The surface at issue on this OmpR/PhoB-type domain-containing protein from Micromonosporaceae posed a problem of mixed chemistry. Aromatic rings lay beside a loop rich in small residues, and an arginine stood next to a glutamate, so a binder had to accommodate nonpolar groups, polar backbone and opposite charges within one site. All structures and outcomes described here were computed, and no affinity was measured.

The target sequence was: MPTVTLTVTLSGPDAQVSADRLVQAISEVEHGSAHGTPVTTPVVIDTASRRVLLGGRPVRFTRREYDLLLFLTSHPGAAFTRLQLLREVWGHEFSGERTVDVHVRRVRVKLGVHGDAISTVHGFGYRLEPSNSLSLLRHLPN

The starting binder was a nanobody with the sequence: EVQLVESGGGVVQPGGSLRLSCVASRISVGTNGMAWYRQTPGNQRDWLATILKSGSLYYADSVKGRFTVSRDNAKNTVYLQMNSLRPEDTALYYCRDAKYGYWGQGTLVTVSS

This is the structural model for those sequences.
């Protein structure tokens, strides 16, 4: 039986309450009490399959769109300049800084109502705001 | 299980220095990005500094030039050297791994005259 590990980043004054509710929901699923109960995980980034799920449905991301989203969600609250994002996500700085802007816009559109989680830091670059609606599904090390 | 344990917090006067440590188990600080955050009551955790697996270093403007992050792979430890401390640096300080998203329990830093 393969093991799946879900890692969720929660923030804000109610983060612990939200975490407790999530743990309870996971327990109900594992014990077969999820019948008829809606499970709403707005955005899940599955690193094993490199997929992004909105409300449980896959949304197609290009390689760079996925890498950008993964990078930002791996560093919640951290602000990065466009040049830093080019270096860390594209691996080079040859592309113009507008390449980052274009990809941020595309990712925001694909995230729908959750796109506001990627915020513009005016005069600097971009940051992912900590959010209860964005989750990274990660697999533990062996 | 994965654990991150912060230490080195304490009480210090304005202008002083402290060095925080974050010891990791079951993950490697050398192959994970690691970061420091801080939190004051009633506020979200603020990002301070990141060291990526590549060694690239990033700092929040509020601490740039005063705080330095480093790591010692042999001890599986990440450090936050805090210099020129100010009363507004008073907070719980947390380390976090970027790959899996684990947090430590935090270490309290109090800067007061």
């Amino acid at each position: 039986m393969p093991t799946v590990t879900l890692t969720v980043t929660l923030s804000g004054p109610d983060a612990q309450v939200s975490a407790d509710r999530l743990v309870q929901a996971i327990s109900e699923v594992e014990h077969g009490s999820a019948h008829g109960t809606p499970v709403t995980t707005p955005v899940v980034i599955d690193t094993a399959s490199r997929r992004v799920l909105l409300g449980g449905r896959p949304v197609r991301f290009t390689r760079r769109e996925y890498d950008l989203l993964l990078f930002l969600t791996s560093h919640p609250g951290a602000a990065f300049t466009r040049l830093q994002l080019l270096r860390e996500v594209w691996g080079h700085e040859f592309s113009g800084e507008r390449t980052v802007d274009v990809h941020v816009r595309r990712v925001r559109v694909k995230l729908g109502v959750h796109g506001d989680a990627i915020s513009t830091v005016h005069g600097f670059g971009y940051r992912l705001e900590p959010s209860n609606s964005l989750s990274l599904l990660r697999h533990l090390p062996n | 299980e994965v654990q991150l344990v912060e230490s080195g917090g304490g009480v210090v006067q304005p202008g002083g220095s402290l060095r925080l440590s974050c010891v990791a188990s079951r993950i490697s600080v050398g192959t994970n990005g690691m970061a420091w955050y801080r939190q004051t009551p009633g506020n979200q955790r603020d990002w301070l500094a990141t060291i990526l697996k590549s060694g690239s270093l990033y700092y929040a403007d509020s601490v740039k030039g005063r705080f330095t992050v480093s790591r010692d792979n042999a001890k599986n430890t990440v450090y936050l050297q805090m210099n020129s401390l100010r009363p507004e640096d008073t907070a719980l300080y947390y380390c976090r791994d970027a790959k899996y998203g684990y947090w430590g329990q935090g270490t309290l830093v109090t800067v007061s005259s």

Residues were numbered sequentially along each chain, not by an antibody scheme. In the starting model, the nanobody's framework residues Y37 and W47 met the target loop from P76 to A78. CDR2 faced target F71, F80, Q84, R87 and E88, while CDR3 reached target S74, P76 and the tail from R138 to P141. Each variant was made from the incumbent, the best binder up to that point, and compared with it.

The first variant carried K99W in CDR3, where the lysine had made a hydrogen bond through its backbone to target R138. The modelled interface improved, and the variant became the incumbent. Tryptophan kept that bond and laid its ring against target T47 and L70. This added packing probably outweighed the loss of contacts between binder Y100 and target H139, and between binder Y102 and target L140.

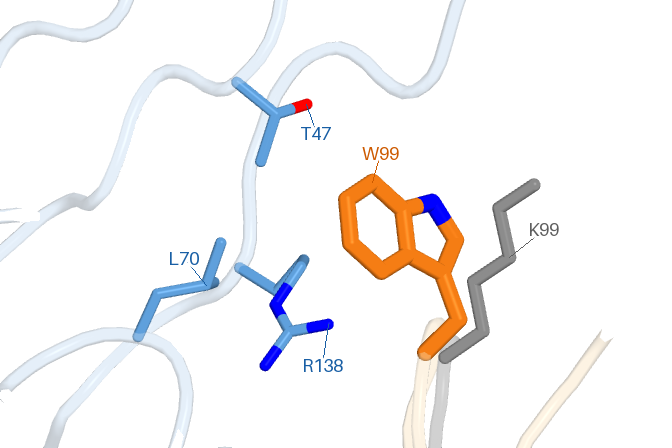
K99W is shown with target T47, L70 and R138, with the old side chain in gray, the new one in orange and target residues in blue. In every panel, a dashed line is a polar contact in that particular model; the discussion ignores those that don't recur across predictions.

S56Q/Y100S replaced a CDR2 serine that hydrogen-bonded to target E88 and a CDR3 tyrosine that rested on target P141. The pair was far inferior by the score. The binder shifted, leaving Q56 only grazing target R87 and E88, and S100 scarcely reaching target R138. Either the lost hydrogen bond or the lost aromatic surface could have been responsible.

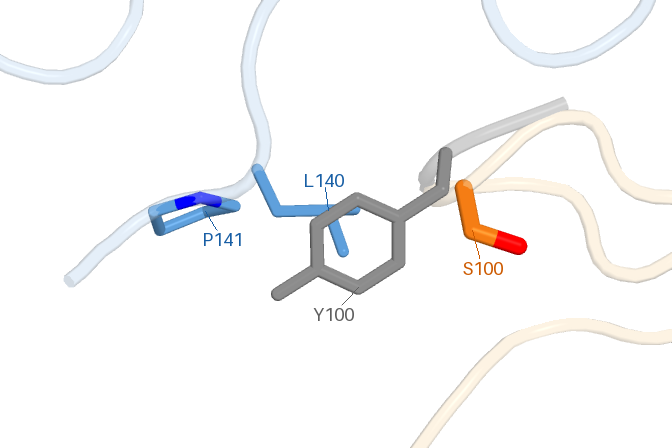
Y100S is shown beside target L140 and P141.

Y58F/A98N also altered both loops. Binder Y58 had lain against target F80, Q84 and E88 and hydrogen-bonded to R87 and E88, while binder A98 had touched target S74 and bonded through its backbone to R138. Together the substitutions were predicted to destabilize the complex. Phenylalanine preserved the packing but, lacking a hydroxyl, made neither hydrogen bond, and asparagine exchanged the alanine's contacts for one with target H75. A new bond from binder Y100 to the backbone of target H139 apparently did not compensate.

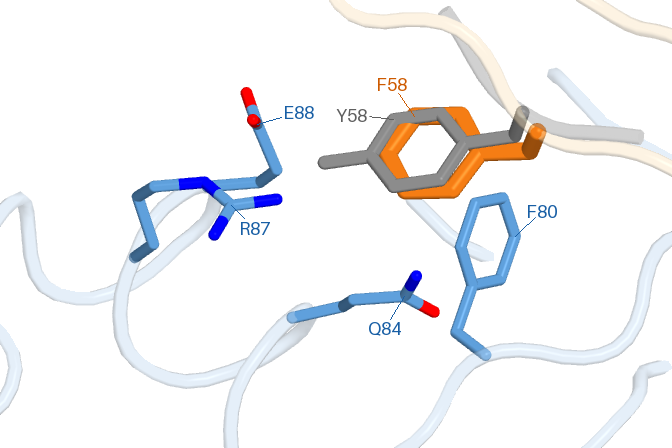
Y58F is shown among target F80, Q84, R87 and E88.

R96Y changed the CDR3 arginine that hydrogen-bonded to the backbone of target S74 and leaned on P76. The modelled interface deteriorated sharply. Tyrosine still met the proline but made no bond to the backbone, which suggested that packing alone was insufficient here.

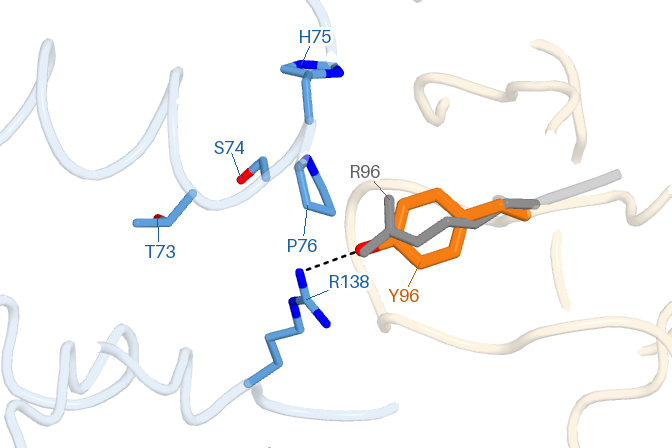
R96Y is shown with target T73 to P76 and R138.

In CDR2, L52K replaced a leucine lying against target F71 and E88. This variant was greatly inferior by the score, and no reliable bound arrangement emerged. Although lysine might in principle have paired with the glutamate, the cost of burying its charge beside a phenyl ring was a plausible obstacle.

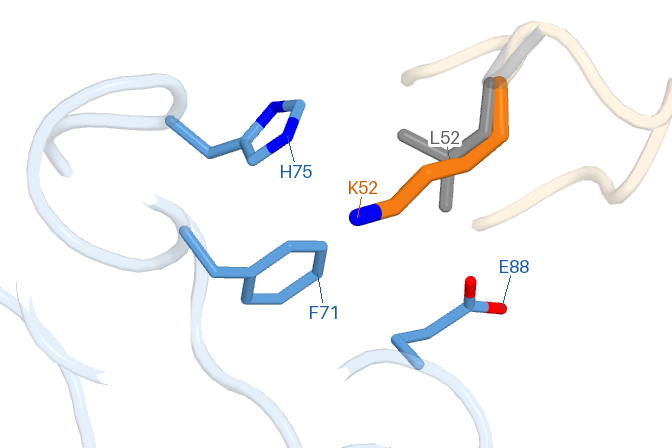
L52K is overlaid on the earlier design's pose, near target F71, H75 and E88.

S56K/Y100W returned to the serine bonded to target E88 and the tyrosine touching target P141. The modelled interface deteriorated. Tryptophan covered target L140 and P141, but lysine brought a positive charge close to target R87 without replacing the bond to E88. Uncompensated repulsion was a possible cause, although the two substitutions were not tested separately.

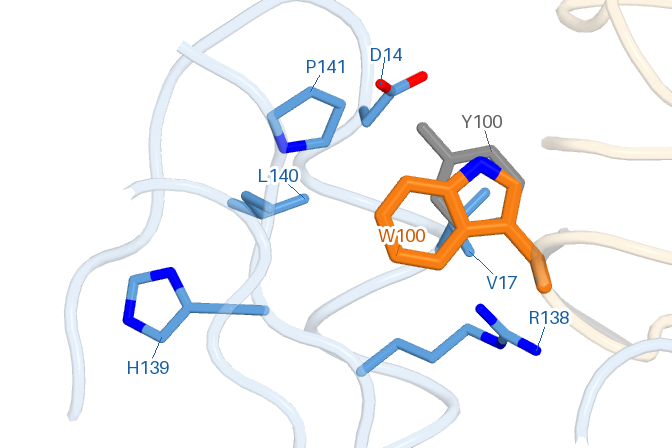
Y100W is shown near target D14, V17 and R138 to P141, with the old binder overlaid on the new pose.

R96N put a short, neutral amide in place of the arginine that engaged target S74 and P76. It was predicted to destabilize the complex severely. The binder could not be placed with confidence, perhaps because asparagine, though able to donate hydrogen bonds, lacked the reach of arginine.

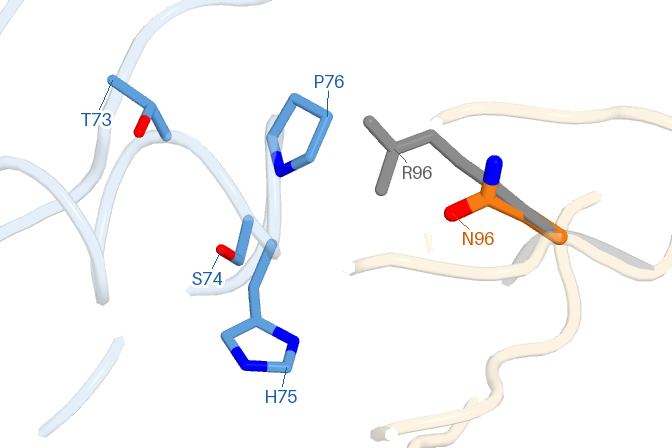
R96N is overlaid on the earlier design's pose, beside target T73 to P76.

L52M exchanged the branched leucine on target F71 and E88 for a longer, unbranched side chain. The variant was superior by the score, and L52M joined K99W in the incumbent. Methionine retained both contacts and extended to target H75 and F80, suggesting that a flexible, nonpolar chain fitted better among these rings. Elsewhere, binder Y100 and Y102 regained target H139 and L140, respectively, while binder S56 lost its bond to target E88.

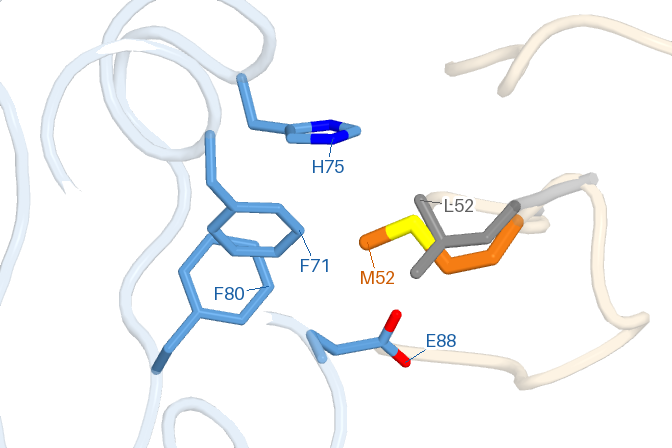
L52M is shown among target F71, H75, F80 and E88.

R96E reversed the charge of the arginine, which still engaged target S74 and P76 and now also lay near the positive charge of target R138. A large deterioration of the modelled interface followed, with no dependable pose. Glutamate might have relieved the repulsion, but its carboxylate could not donate a hydrogen bond to the target backbone, which probably mattered more.

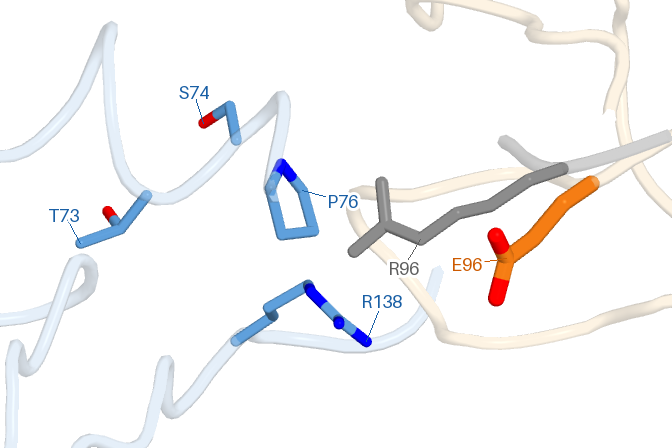
R96E is shown with target T73, S74, P76 and R138.

R26E/I27G fell in CDR1, where the arginine had only brushed target P141 and the isoleucine had rested against it. The score was essentially unchanged, and the incumbent was retained. Neither new residue held a persistent contact. Binder W99 also lost target L70, and binder Y100 lost target H139 and P141, so these contacts appeared to contribute little.

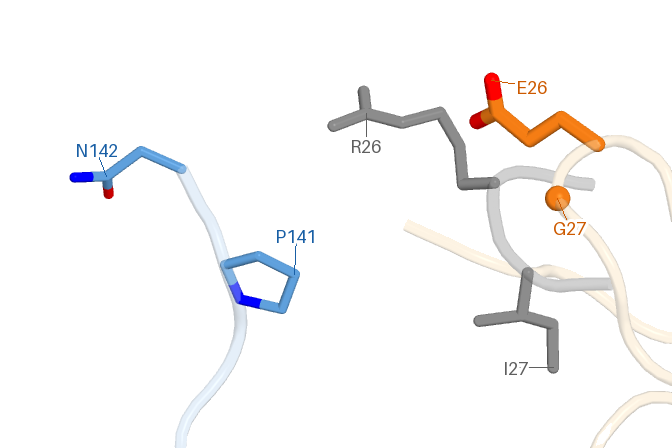
R26E/I27G is shown near target P141 and N142.

A98V enlarged a CDR3 alanine that, in this incumbent, made only glancing contact with target S74 and H75. The modelled interface neither improved nor deteriorated appreciably, and the substitution was not kept. Valine sat more closely against both residues, so the contacts did not explain the absence of a gain.

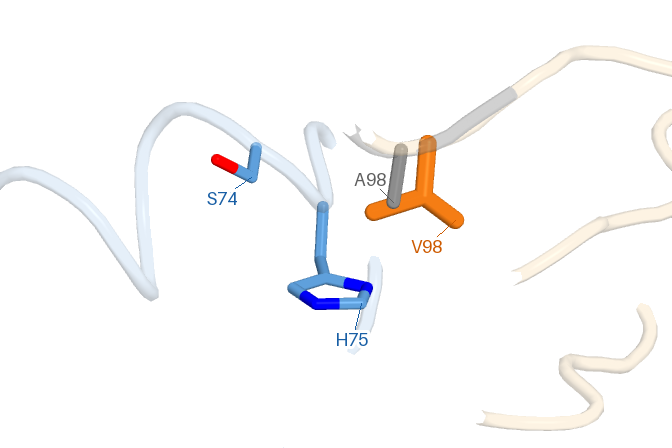
A98V is shown beside target S74 and H75.

Y58F was then made alone, at a tyrosine that lay against target F80, Q84 and E88 and by now hydrogen-bonded only to E88. The variant was inferior by the score. The ring kept its neighbours, but the hydrogen bond disappeared, as did the contacts of binder M52 with target E88 and binder W99 with target L70. Because only the hydroxyl had been removed, the result pointed to that group as a useful partner for the glutamate.

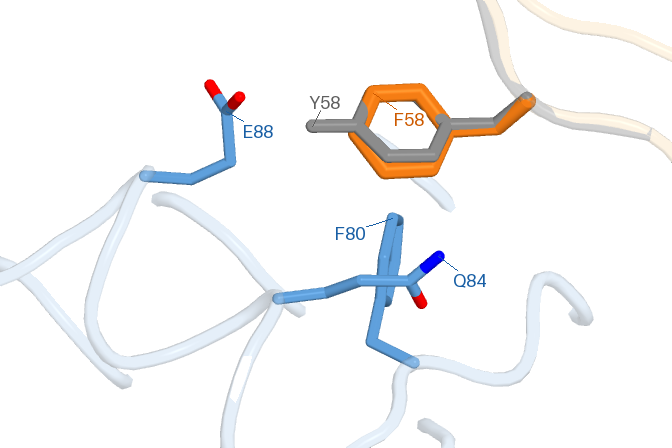
Y58F is shown with target F80, Q84 and E88, with the old binder overlaid on the new pose.

R96T introduced a small, branched alcohol where arginine had bonded to the backbone of target S74, touched P76 and approached R138. The prediction was a strong destabilization of the complex. No trustworthy binding geometry was obtained, and threonine was presumably too short to reproduce the arginine's hold on the loop.

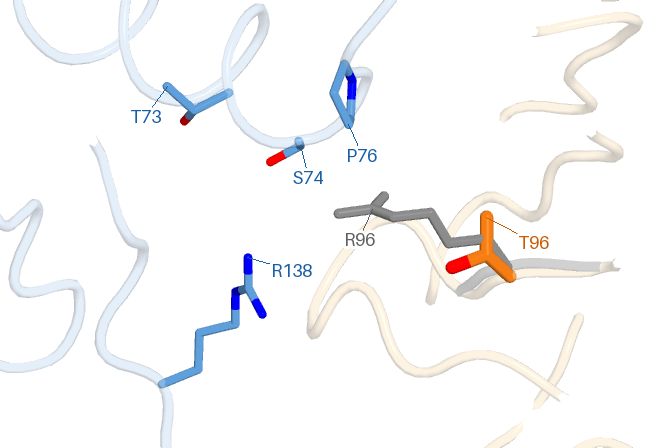
R96T is overlaid on the earlier design's pose, with target T73, S74, P76 and R138.

S56R/W99K replaced a serine that now scarcely reached target E88 and restored the original lysine at position 99, where tryptophan had contacted target T47 and L70 and bonded through its backbone to R138. The combination was predicted to stabilize the complex and became the incumbent. Binder R56 formed a salt bridge with target E88 and lay against target R87 despite their like charges, whereas binder K99 had no lasting contact. Flat guanidinium groups can stack, which may have let arginine reach the glutamate where lysine had not. The salt bridge was thus a plausible explanation, but neither substitution was isolated in this background.

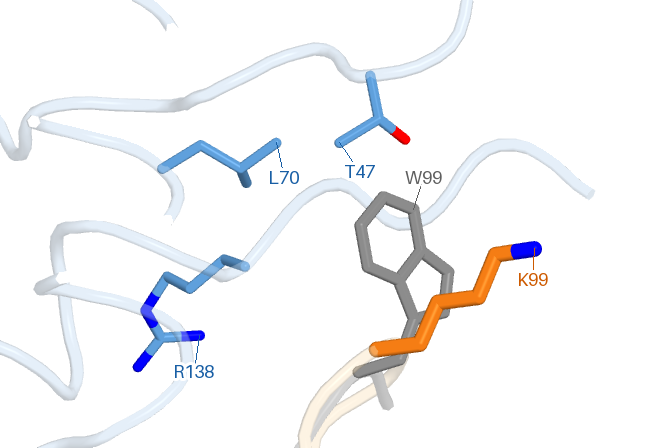
W99K is shown with target T47, L70 and R138.

A98L placed a bulkier side chain where alanine now rested on target S74. By the score, it was far inferior. Leucine touched target H75 and made backbone hydrogen bonds to S74 and R138, while binder Q44 and T50 gained contacts with target P130 and H75, respectively. However, binder W47 lost target G77, and binder M52 lost target F80. The added bulk may have disturbed the fit around the loop, although the contacts did not readily explain so large an effect.

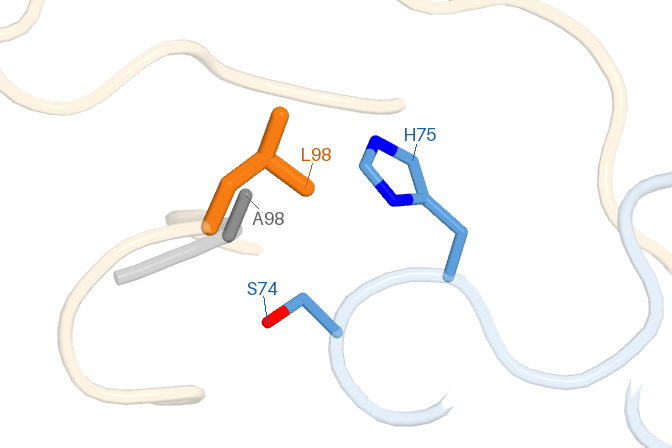
A98L is shown beside target S74 and H75.

R96I/A98M changed both the arginine that engaged target S74 and P76 and the alanine that touched S74. The modelled interface deteriorated greatly. The binder moved, with isoleucine against target R138 and methionine against S74. The hydrogen bond from binder Y37 switched from the backbone of target P76 to that of S74, and target H75 met binder W47 and T50 instead of M52. Loss of the arginine could have sufficed, given its other replacements, but a contribution from the methionine could not be excluded.

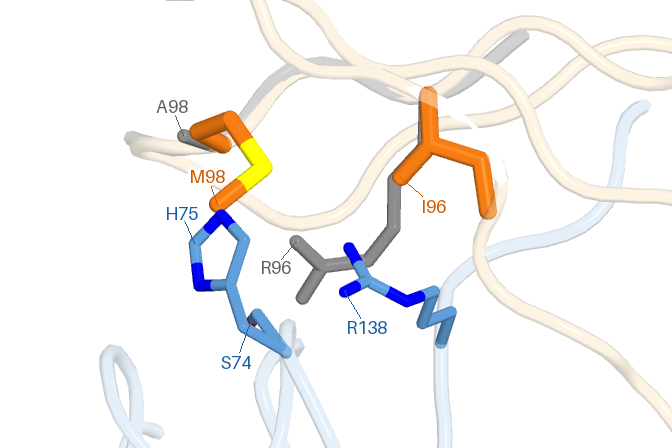
R96I/A98M is shown with target S74, H75 and R138, with the old binder overlaid on the new pose.

The best design overall was the incumbent produced by S56R/W99K. Because position 99 had reverted, it differed from the starting nanobody only by L52M/S56R. It was far superior to the start by the score, and its interface was predicted with confidence.

Its sequence was: EVQLVESGGGVVQPGGSLRLSCVASRISVGTNGMAWYRQTPGNQRDWLATIMKSGRLYYADSVKGRFTVSRDNAKNTVYLQMNSLRPEDTALYYCRDAKYGYWGQGTLVTVSS

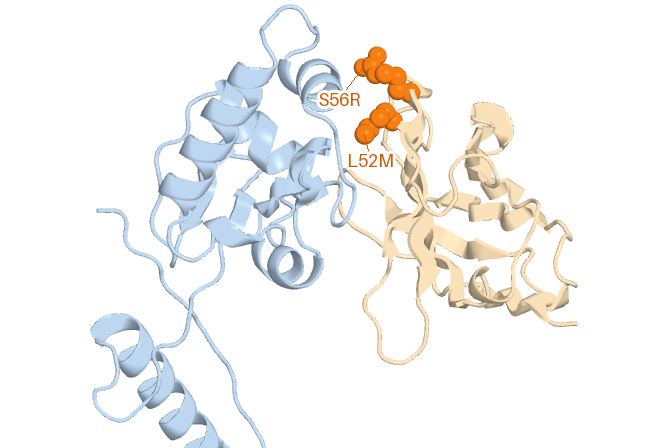
The whole final complex is shown with the target in pale blue, the binder in pale orange and the side chains that differ from the start as orange spheres.

Taken together, the predictions favored a binder that held the target's S74 to A78 segment and the adjoining patch around F80 and E88. At the former, they favored arginine at binder position 96, long enough to donate a hydrogen bond to the S74 backbone, and every replacement tried was far inferior. Framework Y37 and W47 also met this segment, although neither was varied. At the latter, they favored a flexible, nonpolar methionine at 52 among the target's rings, a tyrosine at 58 with its hydroxyl bonded to target E88 and, less certainly, an arginine at 56 paired with the same glutamate.

Binder position 98 was best kept small, tolerating valine but not leucine. The CDR1 contacts appeared dispensable, and tryptophan at 99, though helpful in the starting background, was not required in the best design. The predictions argued against replacing R96, placing lysine at 52 or removing the hydroxyl at 58. Glutamine or lysine at 56 and replacements of Y100 were also disfavored, but only on the evidence of paired substitutions.